User: What surface of the periplasmic heavy metal sensor from an Armatimonadota bacterium does this minibinder cover?

Target: MMHKMAWLHRWEHLDLSDAQKEQLRQILFNTKKEMIRRWAEVRVAKLELKQMLMEDAPDRMRVEQAVRNIGQKKTEMGLLMANAKLDALAVLTPEQRRELHEISPHTECPEYGHKGGLAGALGEEDEEEMGEA

Starting binder: SQEEKIKEALYFIIELADMIEAIEDKIDNGEPDEELLEEAYEVLDRLRNTIEELDADDDEGDEIEDAAYPLAFDLGVLAFNIVISKKS

Reply: It covers a long, mostly helical surface where methionines, leucines and tryptophans lie among charged residues. The binder's third helix runs along it, while the second meets the target's N-terminal end. All structures and binding changes here come from computer prediction, with no laboratory measurement.

User: What does Asp66→Lys do in the third helix?

Reply: It is predicted to be deleterious. Asp66 rests against target Trp39 and forms a salt bridge with target Lys46, whereas lysine hardly reaches either. Reversing the charge probably turns attraction into repulsion. The starting design remains the parent, on which new mutations are made.

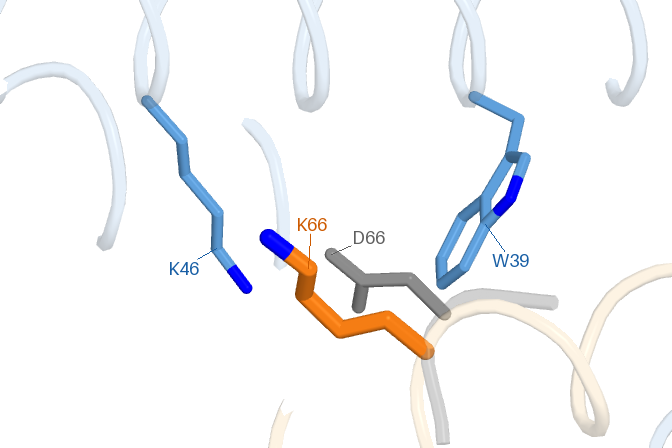
Asp66→Lys, with the old side chain gray, the new one orange, and target Trp39 and Lys46 blue. The close-ups each come from a single predicted structure, whose polar contacts are dashed; the text goes by what most predictions agree on, which may be fewer bonds.

User: And Phe73→Gln, further along that helix?

Reply: This too is predicted to be deleterious. The ring lies against target Lys32, Met35, Gly116 and Gly117, and glutamine keeps only Met35. New polar contacts elsewhere apparently cannot replace the broad nonpolar face.

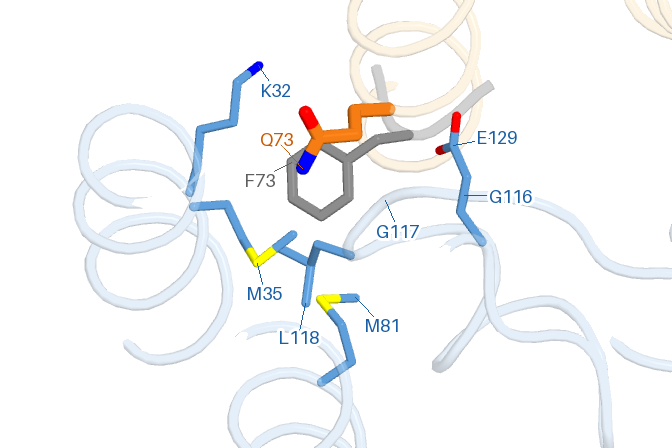
Phe73→Gln among target residues including Lys32, Met35, Gly116 and Gly117.

User: What about Phe80→Met/Ile84→Leu, near the helix's end?

Reply: The pair is predicted to be beneficial and becomes the parent. Met80 keeps target Trp11 and Leu28 but leaves Ala119 and Leu122. Leu84 keeps target Leu24 and Arg25, trades Leu16 for Lys21, and adds a backbone hydrogen bond to Arg25. The binder shifts, so these differently shaped hydrophobic residues may seat it better, though neither can be credited alone.

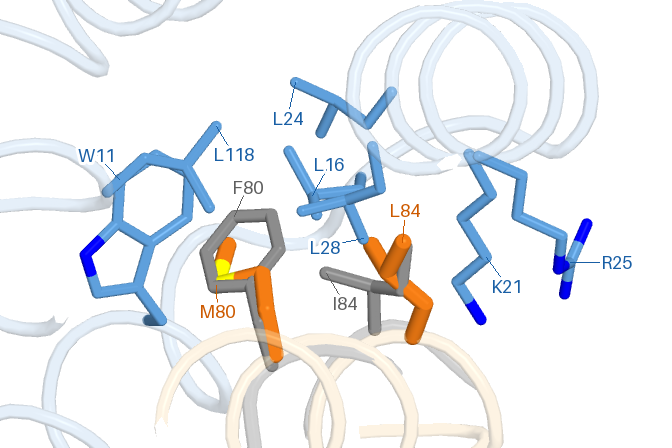
Phe80→Met/Ile84→Leu with target Trp11, Lys21, Leu24, Arg25 and Leu28.

User: How does Arg48→Tyr/Pro70→Trp/Phe73→Tyr/Leu84→Asp fare?

Reply: It is predicted to be strongly deleterious, and the binder cannot be placed reliably. In the parent, Arg48 on the second helix pairs with target Glu124, Pro70 meets target Trp39, and Phe73 and Leu84 both fit against the target. A charge at 84 may be costly, but this variant cannot separate the causes.

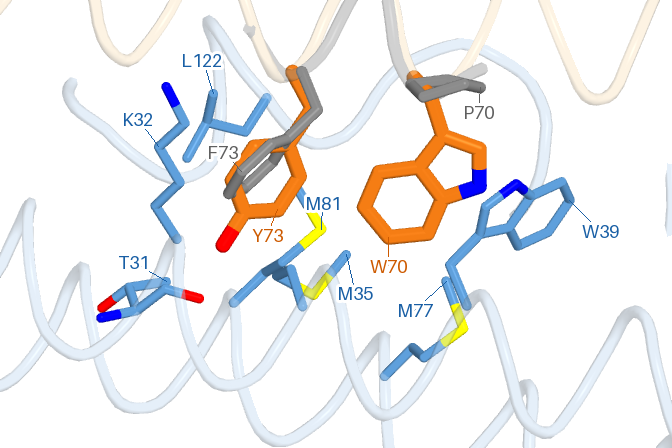
Pro70→Trp/Phe73→Tyr overlaid on the parent's pose, near target Lys32, Met35 and Trp39.

User: What about Glu42→Arg in the second helix?

Reply: It is predicted to be neutral, so the parent stays. Glutamate only grazes target Met1 and arginine finds no lasting partner, suggesting that charge matters little here.

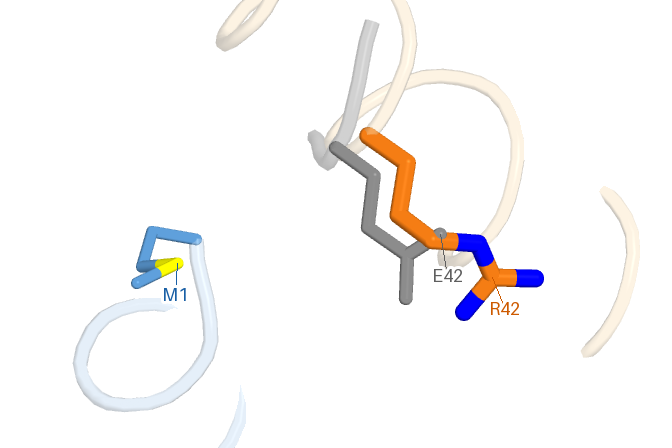
Glu42→Arg beside target Met1.

User: And Asp74→Ser in the third?

Reply: That mutation is predicted to be deleterious. Aspartate only brushes target Lys32, and serine has no stable contact. The binder shifts, and its Glu24 pairs with that lysine. The acid at 74 may help position the helix, though so faint a contact explains little.

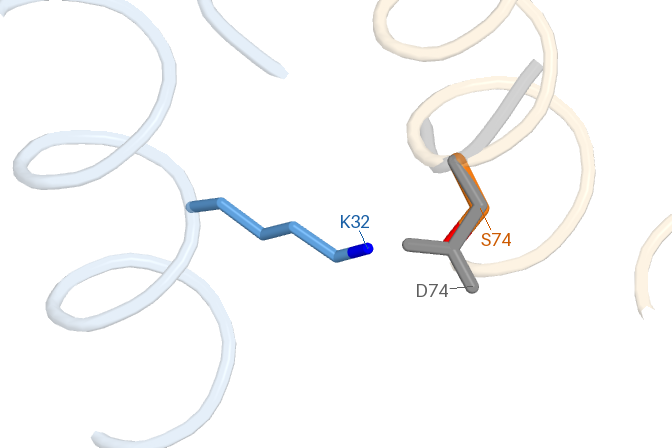
Asp74→Ser beside target Lys32.

User: What happens with Pro70→Tyr?

Reply: The variant is predicted to be beneficial and is the new parent. Tyrosine keeps proline's contact with target Trp39 and adds Met35, while binder Tyr69 gives up both. Salt bridges appear from binder Glu24 to target Lys32, and from binder Asp62 and Asp66 to target Lys74. The ring probably covers this nonpolar patch better, and removing proline may steady the third helix.

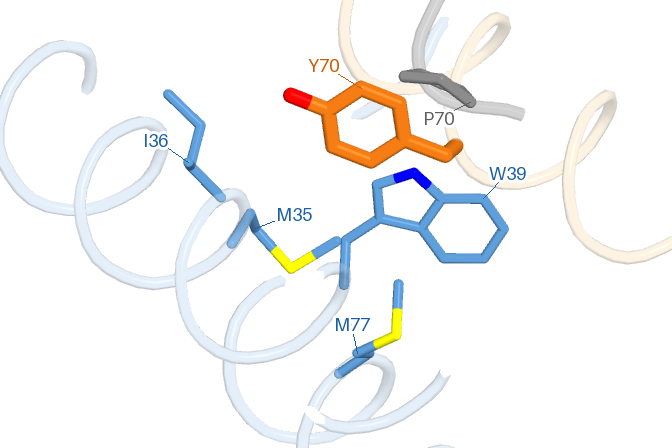
Pro70→Tyr with target Met35, Ile36, Trp39 and Met77.

User: And Glu42→Val/Arg48→Glu/Gly76→Leu/Val83→Asp?

Reply: Together they are predicted to be strongly deleterious, leaving no trustworthy binding pose. In the parent, Glu42 and Gly76 hardly touch the target, Arg48 lies against target Lys115, and Val83 nestles against target Leu8, Trp11 and Glu12. Asp83 could repel that glutamate, or Leu76 could crowd the interface.

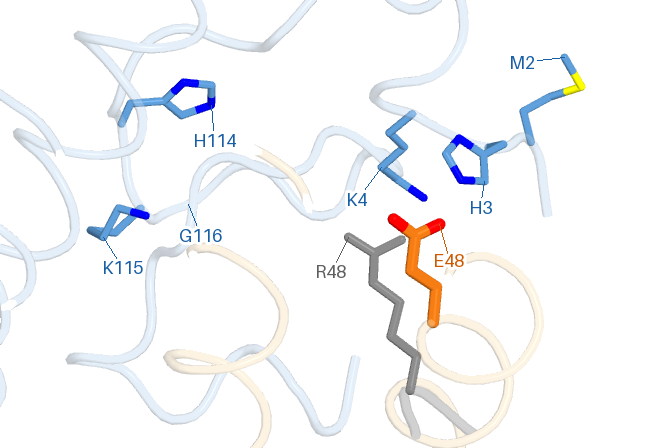
Arg48→Glu near target Lys4, His114, Lys115 and Gly116.

User: What does Leu37→Ala do in the second helix?

Reply: It is predicted to be neutral and is not kept. Alanine still touches target Met5, as leucine does, and binder Glu34 joins it there, so the longer side chain seems dispensable.

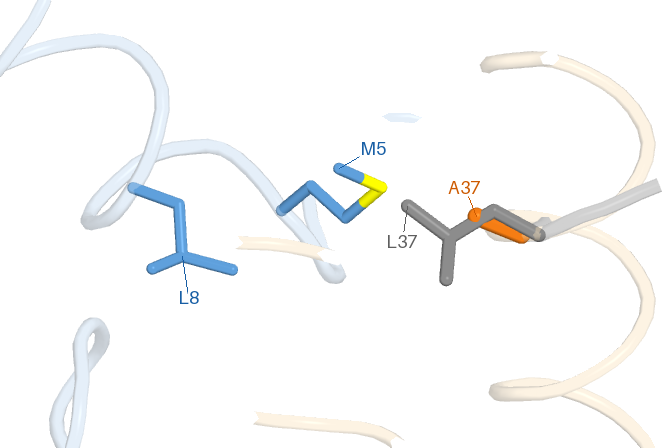
Leu37→Ala with target Met5 and Leu8.

User: How about Ala72→Ser/Leu84→Gln?

Reply: This pair is predicted to be strongly deleterious. The binder adopts a different pose, with neither new residue holding the target. Ala72 only skims target Gly116 and Gly117, so losing leucine's fit against target Lys21, Leu24 and Arg25 is the likelier cause.

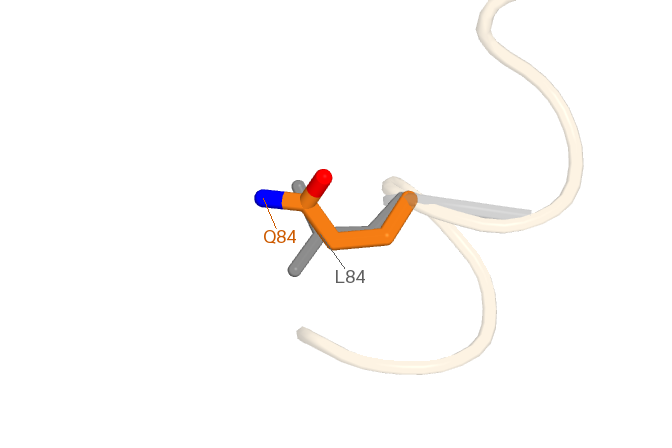
Leu84→Gln with the parent overlaid on the new pose, where no target residue is close enough to draw.

User: And Leu37→Phe/Asp62→Tyr?

Reply: The combination is predicted to be deleterious. Position 37 moves from target Met5 to Leu8. On the third helix, Asp62 forms salt bridges with target Lys46 and Lys74, while tyrosine merely grazes Lys46. The lost charge pairing plausibly matters, although Phe37 may contribute.

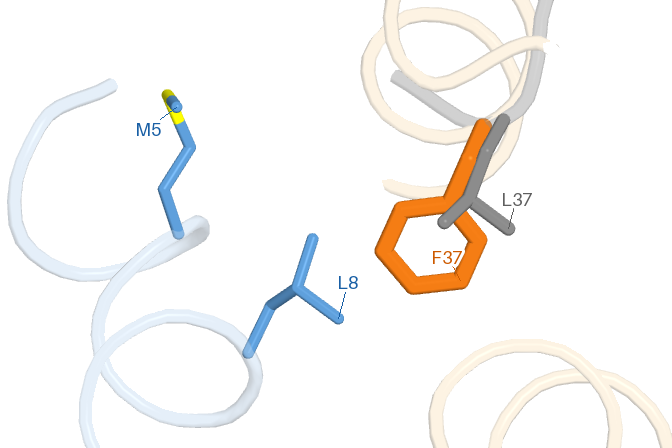
Leu37→Phe with target Met5 and Leu8.

User: What about Glu34→Phe/Glu38→Lys/Ala72→Leu/Asp74→Pro?

Reply: It is predicted to be strongly deleterious. Phe34 meets target Leu8, Lys38 retains target Met5, and Leu72 stays marginal. Pro74 loses the salt bridge that Asp74 makes to target Lys32 in this parent, and binder Asp62 loses its bridges too. Proline may distort the third helix.

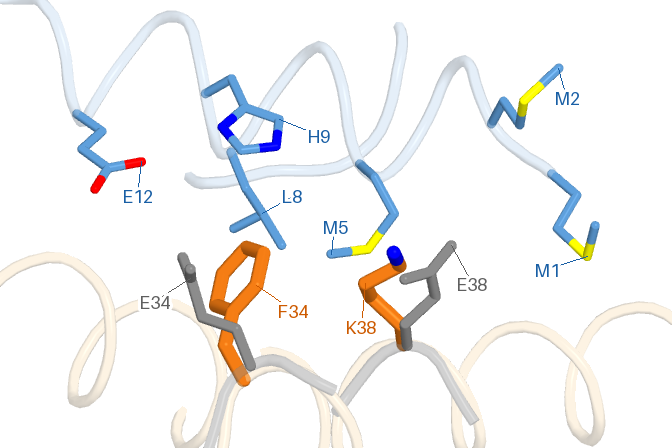
Glu34→Phe/Glu38→Lys near target Met5, Leu8, His9 and Glu12.

User: How does Glu63→His/Tyr70→Leu/Val77→Ala/Lys86→Arg compare?

Reply: This set is also predicted to be strongly deleterious. His63 drops a salt bridge to target Lys46, and Leu70 holds target Trp39 but not Met35. Position 77 remains peripheral, and Arg86 in the tail preserves lysine's contacts with target Glu12 and Lys21. That points tentatively to 63 and 70.

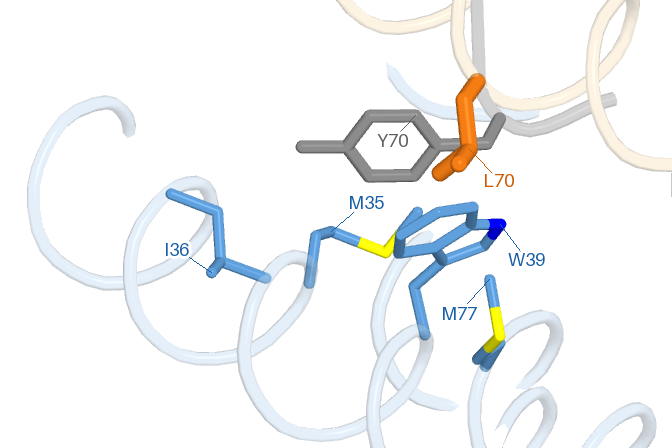
Tyr70→Leu with target Met35, Ile36, Trp39 and Met77.

User: What does Glu38→Lys do alone?

Reply: Alone it is predicted to be neutral, and the parent stands. Its contact with target Met5 fades at no evident cost, suggesting that the earlier variant containing it suffers mainly from its other mutations.

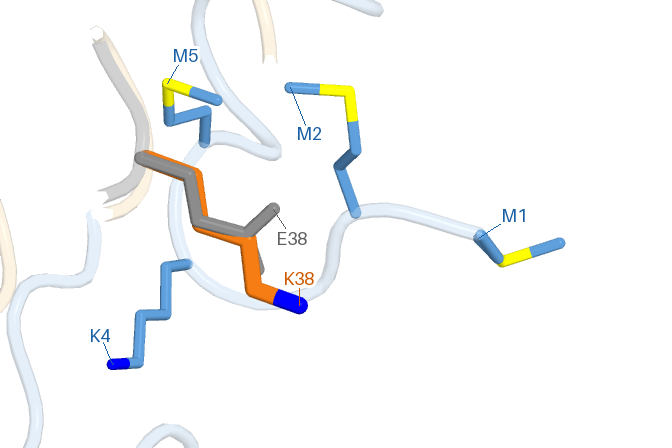
Glu38→Lys near target Met1, Met2, Lys4 and Met5.

User: And Asp45→Ser/Val77→Ile/Ala79→Gly/Asn81→Arg?

Reply: This variant is predicted to be beneficial and becomes the parent. Ile77 settles against target Leu28 and Leu118, where valine makes only glancing contact. Gly79 gives up target Trp7, while binder Met80 gains both Trp7 and Leu8. Ser45 touches target Lys4 without the former salt bridge, and Arg81, like asparagine, only skims target Leu28. Fuller hydrophobic packing is a reasonable explanation, but no mutation is isolated.

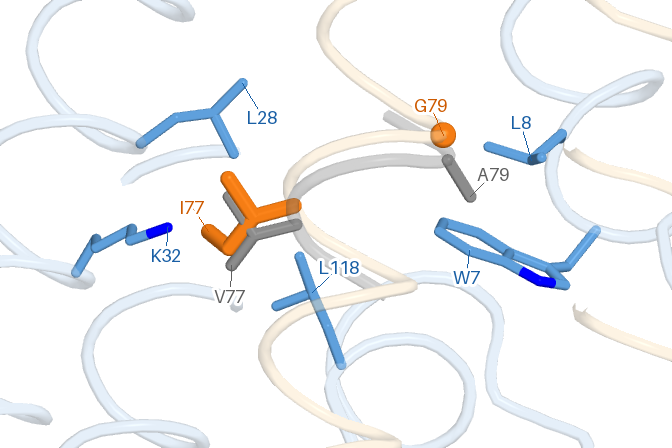
Val77→Ile/Ala79→Gly with target Trp7, Leu8, Leu28 and Leu118.

User: What about Leu84→Asp by itself?

Reply: It is predicted to be strongly deleterious, with no dependable placement of the binder. Leucine sits against target Lys21, Leu24 and Arg25. Despite those positive charges, the site seems to need a nonpolar group against its leucine and the hydrocarbon stems of its basic residues. This fits the earlier variants with aspartate or glutamine here.

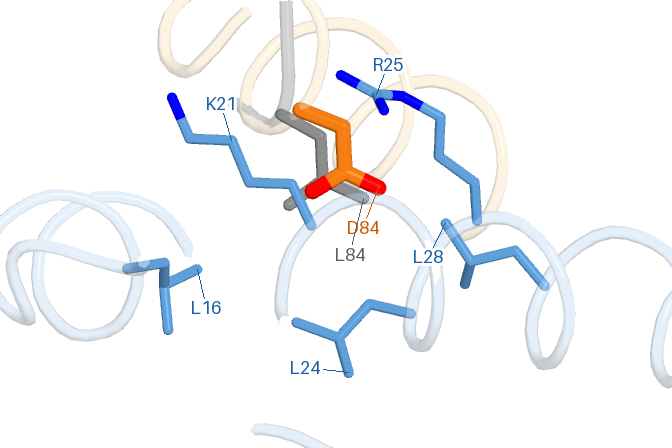
Leu84→Asp overlaid on the parent's pose, near target Lys21, Leu24 and Arg25.

User: And Glu34→Arg in the second helix?

Reply: The swap is predicted to be neutral and is not carried forward. Glutamate sits near the like charge of target Glu12, whereas arginine pairs with it, hydrogen-bonds to target His9 and touches target Leu8. However, binder Met80 loses Leu8 and binder Lys86 stops packing against Glu12, which may cancel the gain.

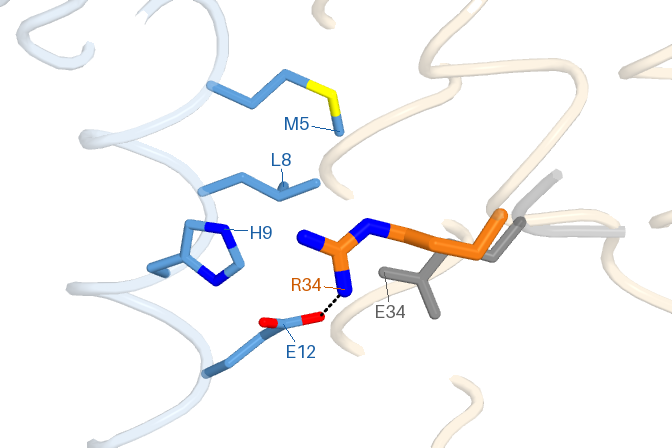
Glu34→Arg with target Met5, Leu8, His9 and Glu12.

User: What happens with Arg48→Phe/Tyr69→Leu/Tyr70→Phe/Leu84→Gln?

Reply: It is predicted to be strongly deleterious, and no credible pose emerges. In the parent, Arg48 is marginal, Tyr69 covers target Met77, Met81 and Gly116, and Tyr70 covers target Met35 and Trp39. A polar residue at 84 is again suspect, so the tyrosine replacements cannot be judged separately.

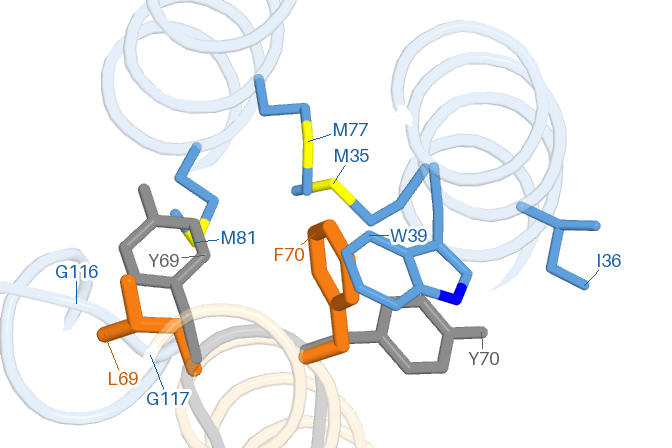
Tyr69→Leu/Tyr70→Phe overlaid on the parent's pose, near target Met35, Trp39, Met77 and Met81.

User: Which design comes out best overall?

Reply: The one carrying Asp45→Ser/Pro70→Tyr/Val77→Ile/Ala79→Gly/Phe80→Met/Asn81→Arg/Ile84→Leu. Its interface is confidently modelled and predicted to be far better than the starting design's.

Its sequence: SQEEKIKEALYFIIELADMIEAIEDKIDNGEPDEELLEEAYEVLSRLRNTIEELDADDDEGDEIEDAAYYLAFDLGILGMRIVLSKKS

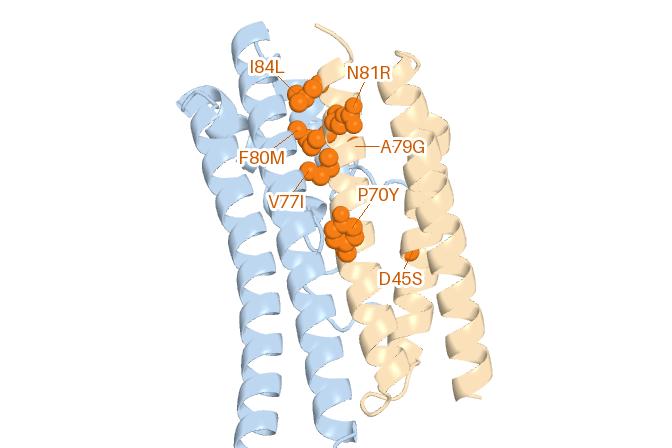
The whole complex, with the target pale blue, the binder pale orange, and side chains that differ from the start as orange spheres.

User: So what does this target want from a binder?

Reply: The predictions favor a third helix with a continuous, largely nonpolar face. That means aromatic rings at binder positions 70 and 73, around target Met35 and Trp39, and a hydrophobic residue such as leucine at 84, against target Leu24. Binder Tyr69, Ile77, Met80 and Val83 complete the face, though their support comes from contacts and combined mutations.

They also favor acids facing the target's lysines, most clearly at binder positions 66 and 74 and probably at 62 and 63. The second helix is more tolerant, with neutral single mutations at 34, 37, 38 and 42.

The changes they disfavor are removing or reversing those third-helix acids, replacing the ring at 73 with glutamine, probably introducing proline into that helix, and above all putting an acidic or polar side chain at 84.